Student: What surface of the target does this nanobody cover?

Tutor: The target is the ribonuclease VapC from Acidimicrobiia. The covered patch is mostly helices and loops, with hydrophobic side chains beside a run of aspartates. The structures and outcomes are all computed, and none of these binders has been made or assayed.

Student: Here are the sequences, each numbered sequentially rather than by an antibody scheme.

Target: MIVDASVGVEIVRKTPLGQRAIQLLDDDLHAPDIFLAEVFHVLKRMTVLKQITSRDAKISAALVGQMPLTFLTVSNYQSQLWDEATKVSSYDAHYVVLAKSLGQPIITLDEKLMRRKDLGVEFVVVR

Starting nanobody: QVQLQESGGGLVQAGGSLRLSCAASGNTSRINVMGWYRQAPGKEREFVAAIFVIGSTAYADSVKGRFTISRDNAKNTVYLQMNSLKPEDTAVYYCASGSGKYWGQGTQVTVSS

The predicted pose of the binder on its target:
């Protein structure tokens, strides 16, 4: 299962969506090499919007870093990354390429991405 | 293959406490989520609690504040501490992997008034 950065943040922050996500996780968790940078971006954005404190963000980042994720580089997939980046954001393209390479679904909170049945990847819906 | 074995069930008076254990054996190195479900006679199986390997937890609303799930990763064992038990908590309690791939055989909990 490919874990989106927003899902990782919800889990460690113990939100209602994070609790639902825990119930959906499998035993084989993966993320692309950009995952931790995206977690940092999400948490920084939340502090700018005053949704969390800087201290809470630091704690959350450390907990996400402890998740049992296998990180896989997509550096060998530059052509495929570009092809996917014509359809979705450049960040989402990393998740799509990894999901195709492993034949595994993506767990995400992005409703627009989950509707993209043309991408040839499966999504796990967190409700 | 993973095998899950529940223990610690029994008969207890309302307001009492029980502690359930679930020991995992076999190829356990990659079990990320473990949880508890329960089924009363004539009812559907319902979620009780789950714990992620890094300690994040989830609880059903009906047990929140009364039940505590915990995990010993070194022993591959998950515990459910059940306090302030009510007759409506009477059920067979099942341990499961978070993916629902592996299930224990269940342990009976009976709460008398």
């Amino acid at each position: 299962m490919i874990v989106d950065a927003s899902v990782g943040v919800e889990i460690v922050r113990k939100t209602p969506l994070g609790q639902r996500a825990i119930q959906l996780l499998d035993d084989d968790l993966h993320a692309p090499d950009i995952f931790l940078a995206e977690v940092f971006h999400v948490l920084k954005r939340m502090t700018v919007l005053k949704q969390i404190t800087s201290r809470d963000a630091k704690i959350s980042a450390a907990l996400v870093g402890q998740m049992p994720l296998t990180f896989l580089t997509v550096s060998n997939y530059q052509s495929q990354l570009w092809d996917e980046a014509t359809k979705v954001s450049s960040y989402d393209a990393h998740y799509v390429v990894l999901a195709k390479s492993l034949g595994q679904p993506i767990i995400t909170l992005d409703e627009k991405l989950m509707r993209r049945k043309d991408l040839g990847v499966e999504f796990v819906v967190v409700r | 293959q993973v095998q899950l074995q529940e223990s610690g069930g029994g008969l207890v008076q309302a307001g009492g406490s029980l502690r359930l254990s679930c020991a995992a054996s076999g190829n356990t190195s990659r079990i990320n989520v473990m949880g508890w479900y329960r089924q009363a006679p004539g009812k559907e199986r319902e979620f009780v609690a789950a714990i992620f390997v890094i300690g994040s937890t989830a609880y059903a609303d009906s047990v929140k504040g009364r039940f505590t799930i915990s995990r010993d990763n070194a022993k591959n064992t998950v515990y459910l501490q059940m306090n302030s038990l009510k007759p409506e908590d009477t059920a067979v309690y099942y341990c499961a992997s978070g993916s629902g791939k592996y299930w224990g055989q269940g342990t009976q909990v009976t709460v008398s008034s």

How do they meet?

Tutor: The binder's CDR1 lies along target residues Ile22 to Leu29, where its Arg30 forms a salt bridge with Asp28. CDR2 covers the hydrophobic area, and framework Phe47 rests on the target's Gln23. Every mutation is in the binder, made on the best design so far and compared with it.

Student: Ser99 in CDR3 only grazes the target's Leu25 and Asp26. What does S99P do?

Tutor: Predicted binding is improved, so Pro99 is carried forward. It too only skims the target, at Gln23, Leu25 and Asp26, while the binder's Asn32 loses contact with Leu29. The contacts don't explain the gain, though proline may stiffen the loop.

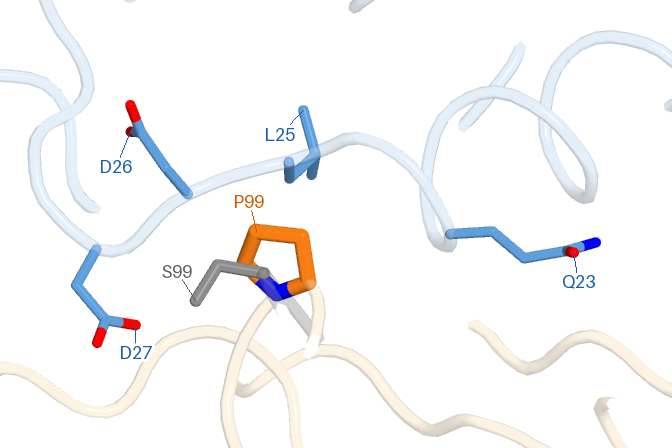
S99P near target Gln23, Leu25 and Asp26, with the old side chain gray, the new one orange and target residues blue. In every panel, a dashed line is a polar contact in that particular model; the text counts only contacts that most of the models share.

Student: And P99R, replacing that lightly touching proline?

Tutor: It is inferior by the score. Arg99 hydrogen-bonds to the target's Leu24 backbone and lies against Leu24, Leu25 and Asp26, but those gains may not repay the loss of proline's rigidity.

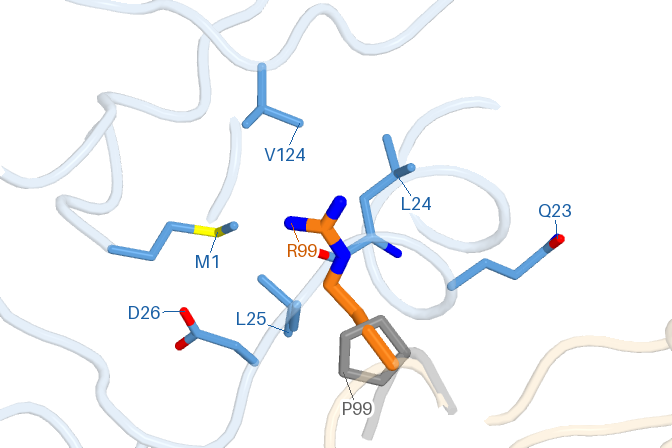
P99R beside target Leu24, Leu25 and Asp26.

Student: Thr57 in CDR2 brushes the target's Gln19 and Ile22. How does T57P fare?

Tutor: Predicted binding is essentially unchanged, and Thr57 stays. The proline meets the target's Lys14 instead, apparently an even trade.

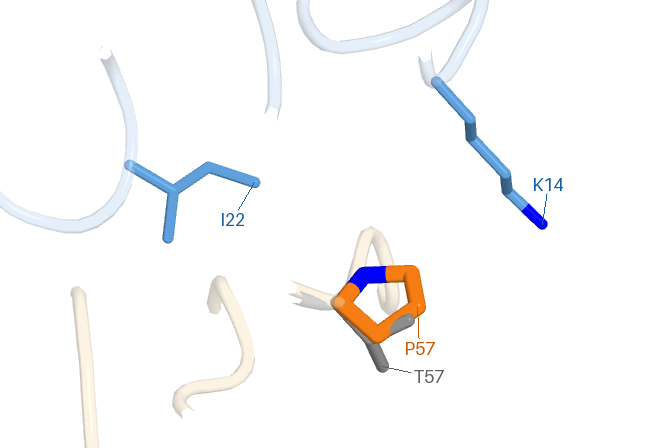
T57P with target Lys14 and Ile22.

Student: Asn32 in CDR1 hydrogen-bonds to the backbone of target Asp26 and Asp27, and touches Pro68. What about N32R?

Tutor: A much weaker binder is expected, with no reliable docking. A positive charge looks attractive near aspartates, but asparagine's short amide bonds to their backbone, a fit that arginine is probably too long to copy.

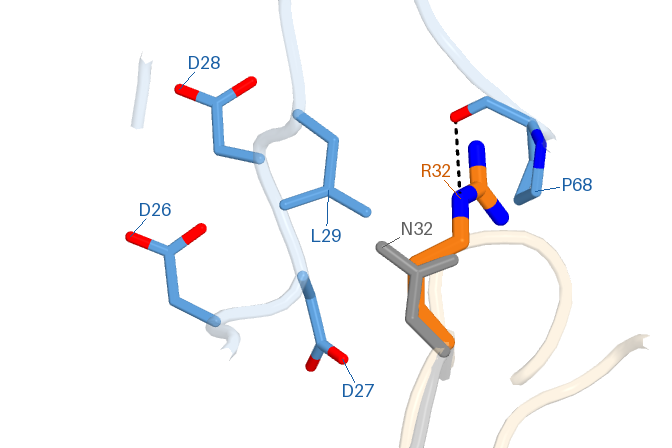
N32R near target Asp26, Asp27 and Pro68.

Student: What if N32P replaces that same hydrogen-bonding asparagine?

Tutor: Predicted binding is reduced. Pro32 touches the target's Asp27, Leu29 and Pro68, and neighboring contacts shift, but the hydrogen bonds vanish. That is the likely cost, since proline has neither a side-chain amide nor a backbone NH.

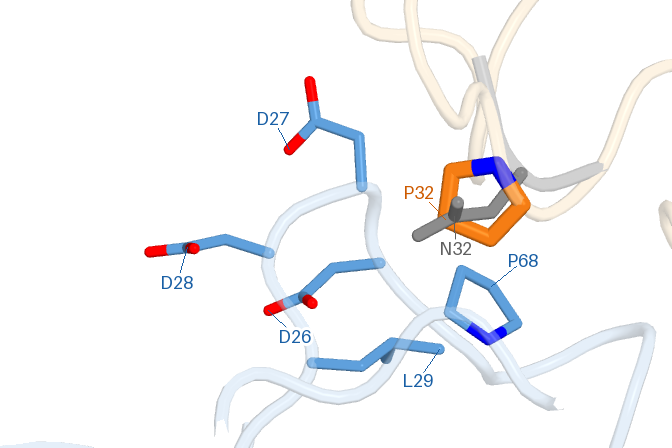
N32P beside target Asp27, Leu29 and Pro68.

Student: Phe52 in CDR2 nestles among the target's Ile11, Ile22, Leu25, Leu29, Met67 and Pro68. What happens with F52V?

Tutor: The design is far inferior by the score and has no dependable pose. Valine is hydrophobic too, but presumably too small to span this pocket.

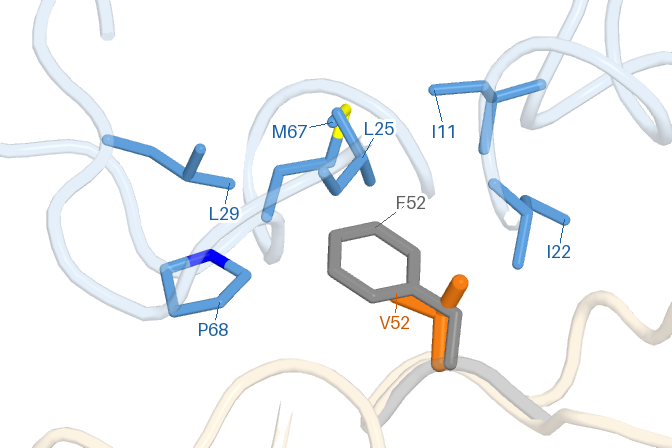
F52V among target Ile11, Ile22, Leu25, Leu29, Met67 and Pro68.

Student: Suppose F52P changes that pocket residue, while I54F replaces the CDR2 isoleucine lying on target Gln66 and Met67?

Tutor: Predicted binding is sharply reduced, and the complex cannot be placed with confidence. Proline could leave the pocket unfilled and phenylalanine could crowd its rim, but their effects can't be separated.

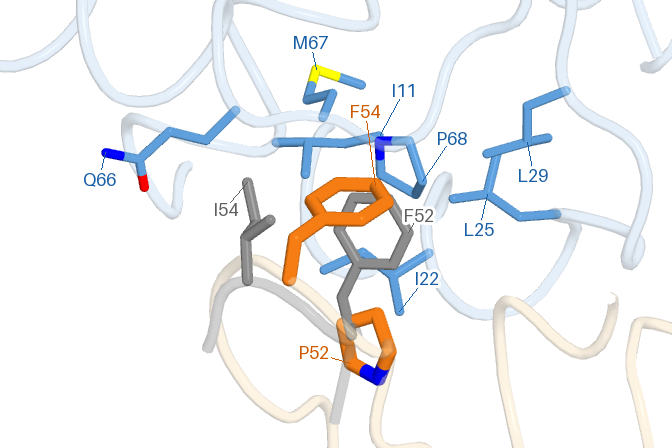
F52P and I54F with target Ile11, Leu25, Gln66 and Met67.

Student: Ser56 in CDR2 hydrogen-bonds to the target's Ile11 backbone, and Gly98 in CDR3 hardly reaches Leu25. What do S56V and G98F do together?

Tutor: This is expected to be a much stronger binder, and both mutations are kept. Val56 trades the hydrogen bond for packing against the target's Ile11, Lys14 and Ile22, while Phe98 covers Gln23. Pro99 gains contact with Leu24, and Phe52 loses Ile22. Burying more nonpolar surface probably helps, though neither mutation can take the credit alone.

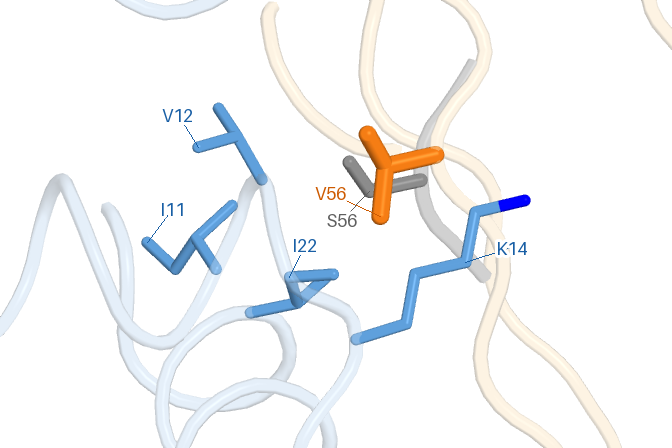
S56V beside target Ile11, Lys14 and Ile22.

Student: Tyr59 in CDR2 skims the target's Gln19, and Phe98 now covers Gln23. How about Y59L with F98Q?

Tutor: The pair is inferior by the score. Leu59 stays marginal and Gln98 still meets Gln23, while Pro99 loses Leu24. Giving up the broad aromatic face at 98 may matter, but this design doesn't isolate it.

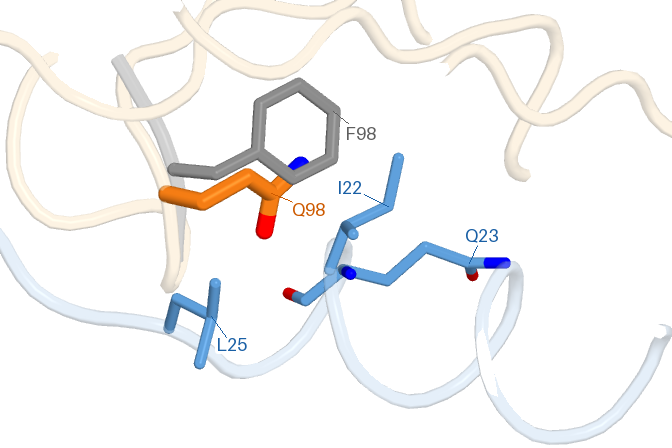
F98Q with target Ile22, Gln23 and Leu25.

Student: Phe52 still sits among target Ile11, Leu25, Leu29, Met67 and Pro68. What does F52W do?

Tutor: Predicted binding is greatly reduced. Trp52 touches the same residues, but the binder's Asn32 loses Pro68 and its Val56 loses Lys14. The larger ring may push its neighbors away. Taken with valine, this suggests a pocket sized for phenylalanine.

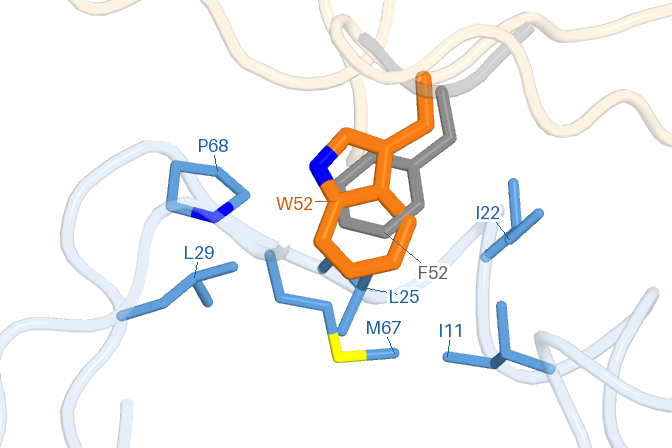
F52W among target Ile11, Leu25, Leu29, Met67 and Pro68.

Student: And I54M, where isoleucine rests on the target's Gln66 and Met67?

Tutor: Expect a far weaker binder. Met54 keeps both partners, Asn32 gains a hydrogen bond to the Asp27 backbone, and Pro99 loses Leu24. These changes hardly explain so large a drop; perhaps isoleucine's compact, branched shape fits better than a flexible chain.

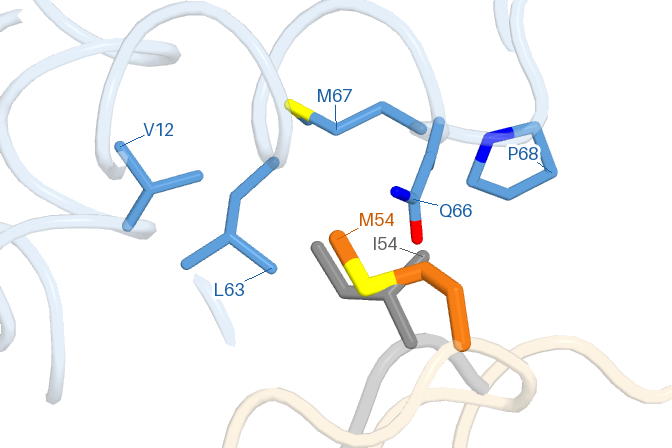
I54M beside target Gln66 and Met67.

Student: Val33 in CDR1 contacts the target's Ile22 and Leu25. What comes of V33I?

Tutor: By the score, it is markedly inferior. Ile33 keeps only Leu25, and neighboring Asn32 loses its hydrogen bonds to Asp26 and Asp27. One extra carbon seems enough to dislodge this part of the loop.

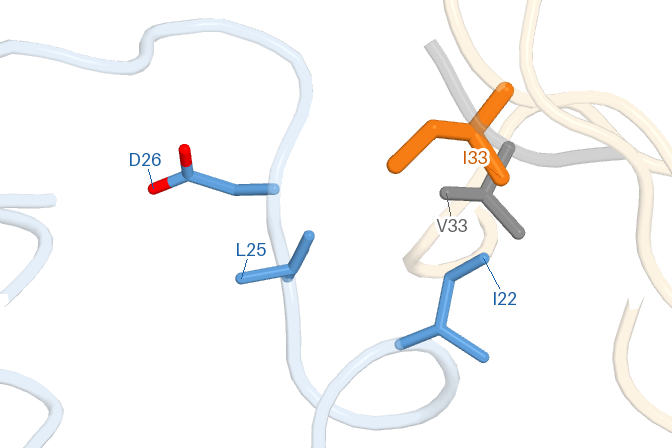
V33I with target Ile22, Leu25 and Asp26.

Student: What about I54Y, again replacing the isoleucine on target Gln66 and Met67?

Tutor: Predicted binding is heavily reduced, with no trustworthy pose. A long aromatic side chain probably fits poorly here, which again points to shape.

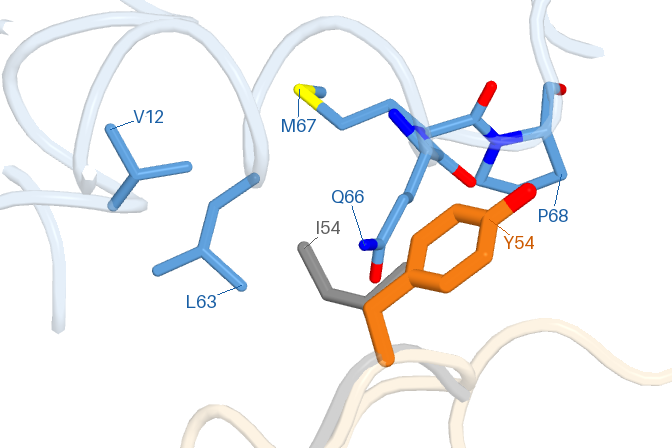
I54Y laid onto the earlier design's pose, near target Leu63, Gln66 and Met67.

Student: How does F98Q do alone, replacing the ring on the target's Gln23?

Tutor: It is expected to be a weaker binder. Gln98 leaves Gln23, touches Asp26 and hydrogen-bonds to the Asp27 backbone, as Asn32 also does. The new polar contacts apparently don't make up for the ring. This mutation could therefore account for the earlier loss alongside Y59L.

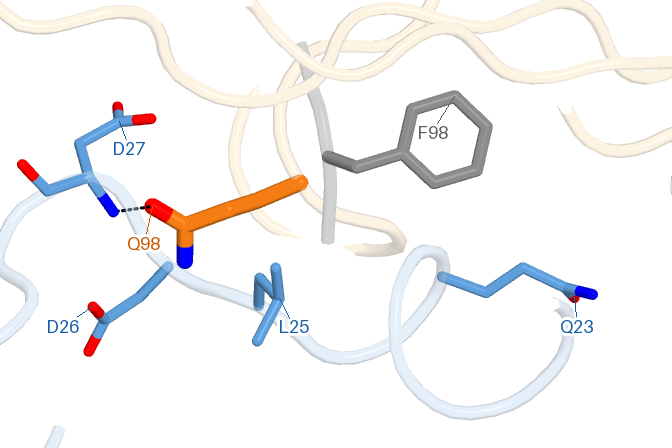
F98Q with target Gln23, Asp26 and Asp27.

Student: Asn32 still bonds to target Asp26 and Asp27 and touches Pro68. What does N32K give?

Tutor: A far inferior design by the score, whose placement is uncertain. As with arginine, a long positive side chain seems unable to stand in for the short amide.

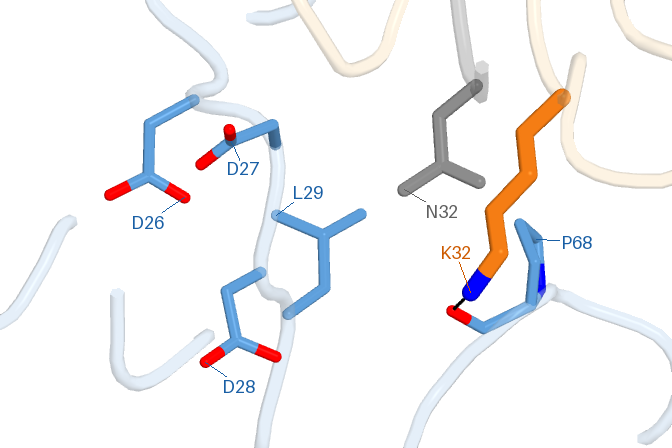
N32K near target Asp26, Asp27 and Pro68.

Student: And V33T, for the valine against target Ile22 and Leu25?

Tutor: Predicted binding is improved, and Thr33 joins the best design so far. It lies against Ile22 and hydrogen-bonds to that residue's backbone. Phe52 regains Ile22, though Asn32 packs less against Asp27. Threonine is about valine's size, so it likely adds the bond without isoleucine's crowding.

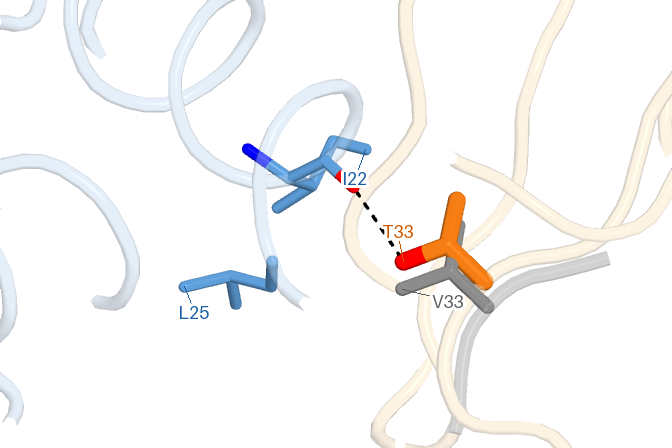
V33T beside target Ile22 and Leu25.

Student: Arg30 in CDR1 now only brushes the target's Asp27, while Phe98 covers Gln23. What about R30Y with F98E?

Tutor: Together they are expected to make a much weaker binder. Tyr30 remains peripheral, and Glu98 still touches Gln23. Removing a positive charge and adding a negative one near the target's aspartates may be unfavorable, as may losing the ring, but the blame can't be divided.

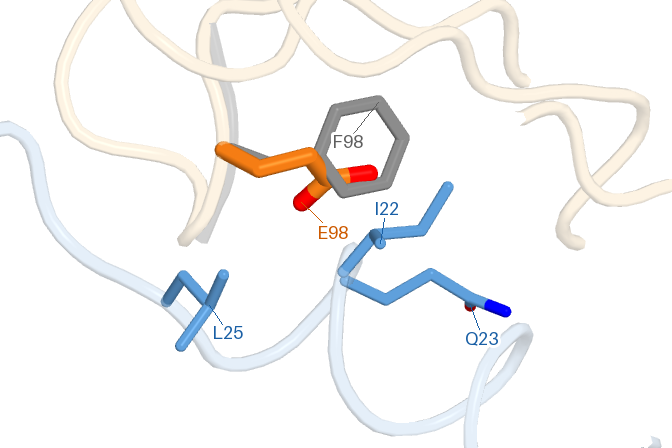
F98E with target Ile22, Gln23 and Leu25.

Student: Pro99 lightly skirts target residues Gln23 to Asp26. How does P99L fare?

Tutor: Predicted binding is reduced by a wide margin. Leu99 presses on Leu24, while Phe98 slips from Gln23 toward Asp26 and Asp27. With serine and arginine also inferior, proline may matter more for shaping CDR3 than for touching the target.

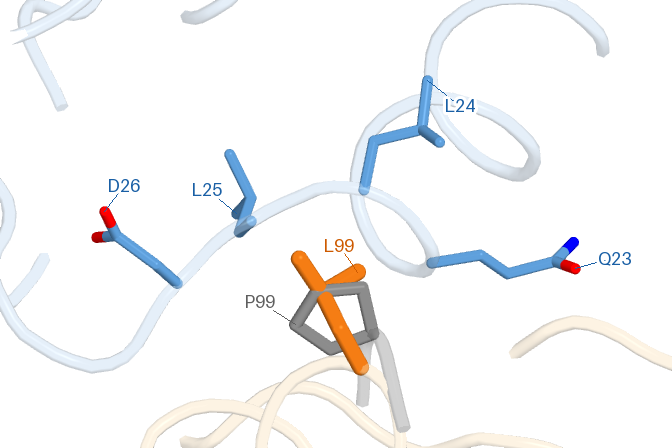
P99L with target Gln23, Leu24, Leu25 and Asp26.

Student: Thr33 bonds to the target's Ile22 backbone, and Ile54 now touches Leu63, Gln66 and Met67. What happens with T33Q and I54N?

Tutor: The result is far inferior by the score, and no convincing pose emerges. Glutamine may be too long for position 33, and asparagine too polar for 54; either could be responsible.

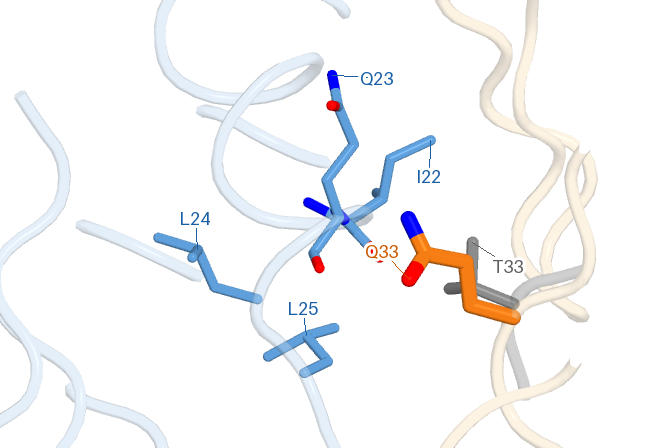
T33Q laid onto the earlier design's pose, near target Ile22 and Leu25.

Student: Which design is best overall?

Tutor: The one combining V33T, S56V, G98F and S99P. It is expected to be a much stronger binder than the start, and its interface is modelled with confidence.

Final nanobody: QVQLQESGGGLVQAGGSLRLSCAASGNTSRINTMGWYRQAPGKEREFVAAIFVIGVTAYADSVKGRFTISRDNAKNTVYLQMNSLKPEDTAVYYCASFPGKYWGQGTQVTVSS

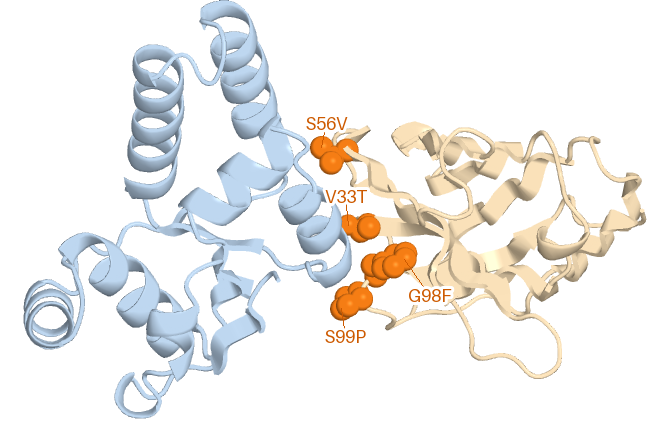
The final complex, with the target pale blue, the binder pale orange and side chains differing from the start as orange spheres.

Student: So what does this target want from a binder?

Tutor: The predictions favor a closely fitted hydrophobic center in CDR2: Phe52 in the pocket lined by the target's Ile11, Ile22, Leu25, Leu29, Met67 and Pro68, and branched Ile54 against Leu63, Gln66 and Met67. In CDR1 they favor short polar side chains that bond to the target's backbone, Asn32 at the aspartate loop and Thr33 at Ile22.

Around these, they favor nonpolar Val56 by the target's Ile11 and aromatic Phe98 over Gln23, gained as a pair, with Pro99 probably steadying CDR3. The binder's Phe47, Val53 and Ala58 also make contact, but were never varied.

They disfavor smaller or larger residues at 52, long or aromatic ones at 54, extra bulk at 33 or 99, glutamine at 98, and proline or long positive side chains at 32, even with aspartates so close.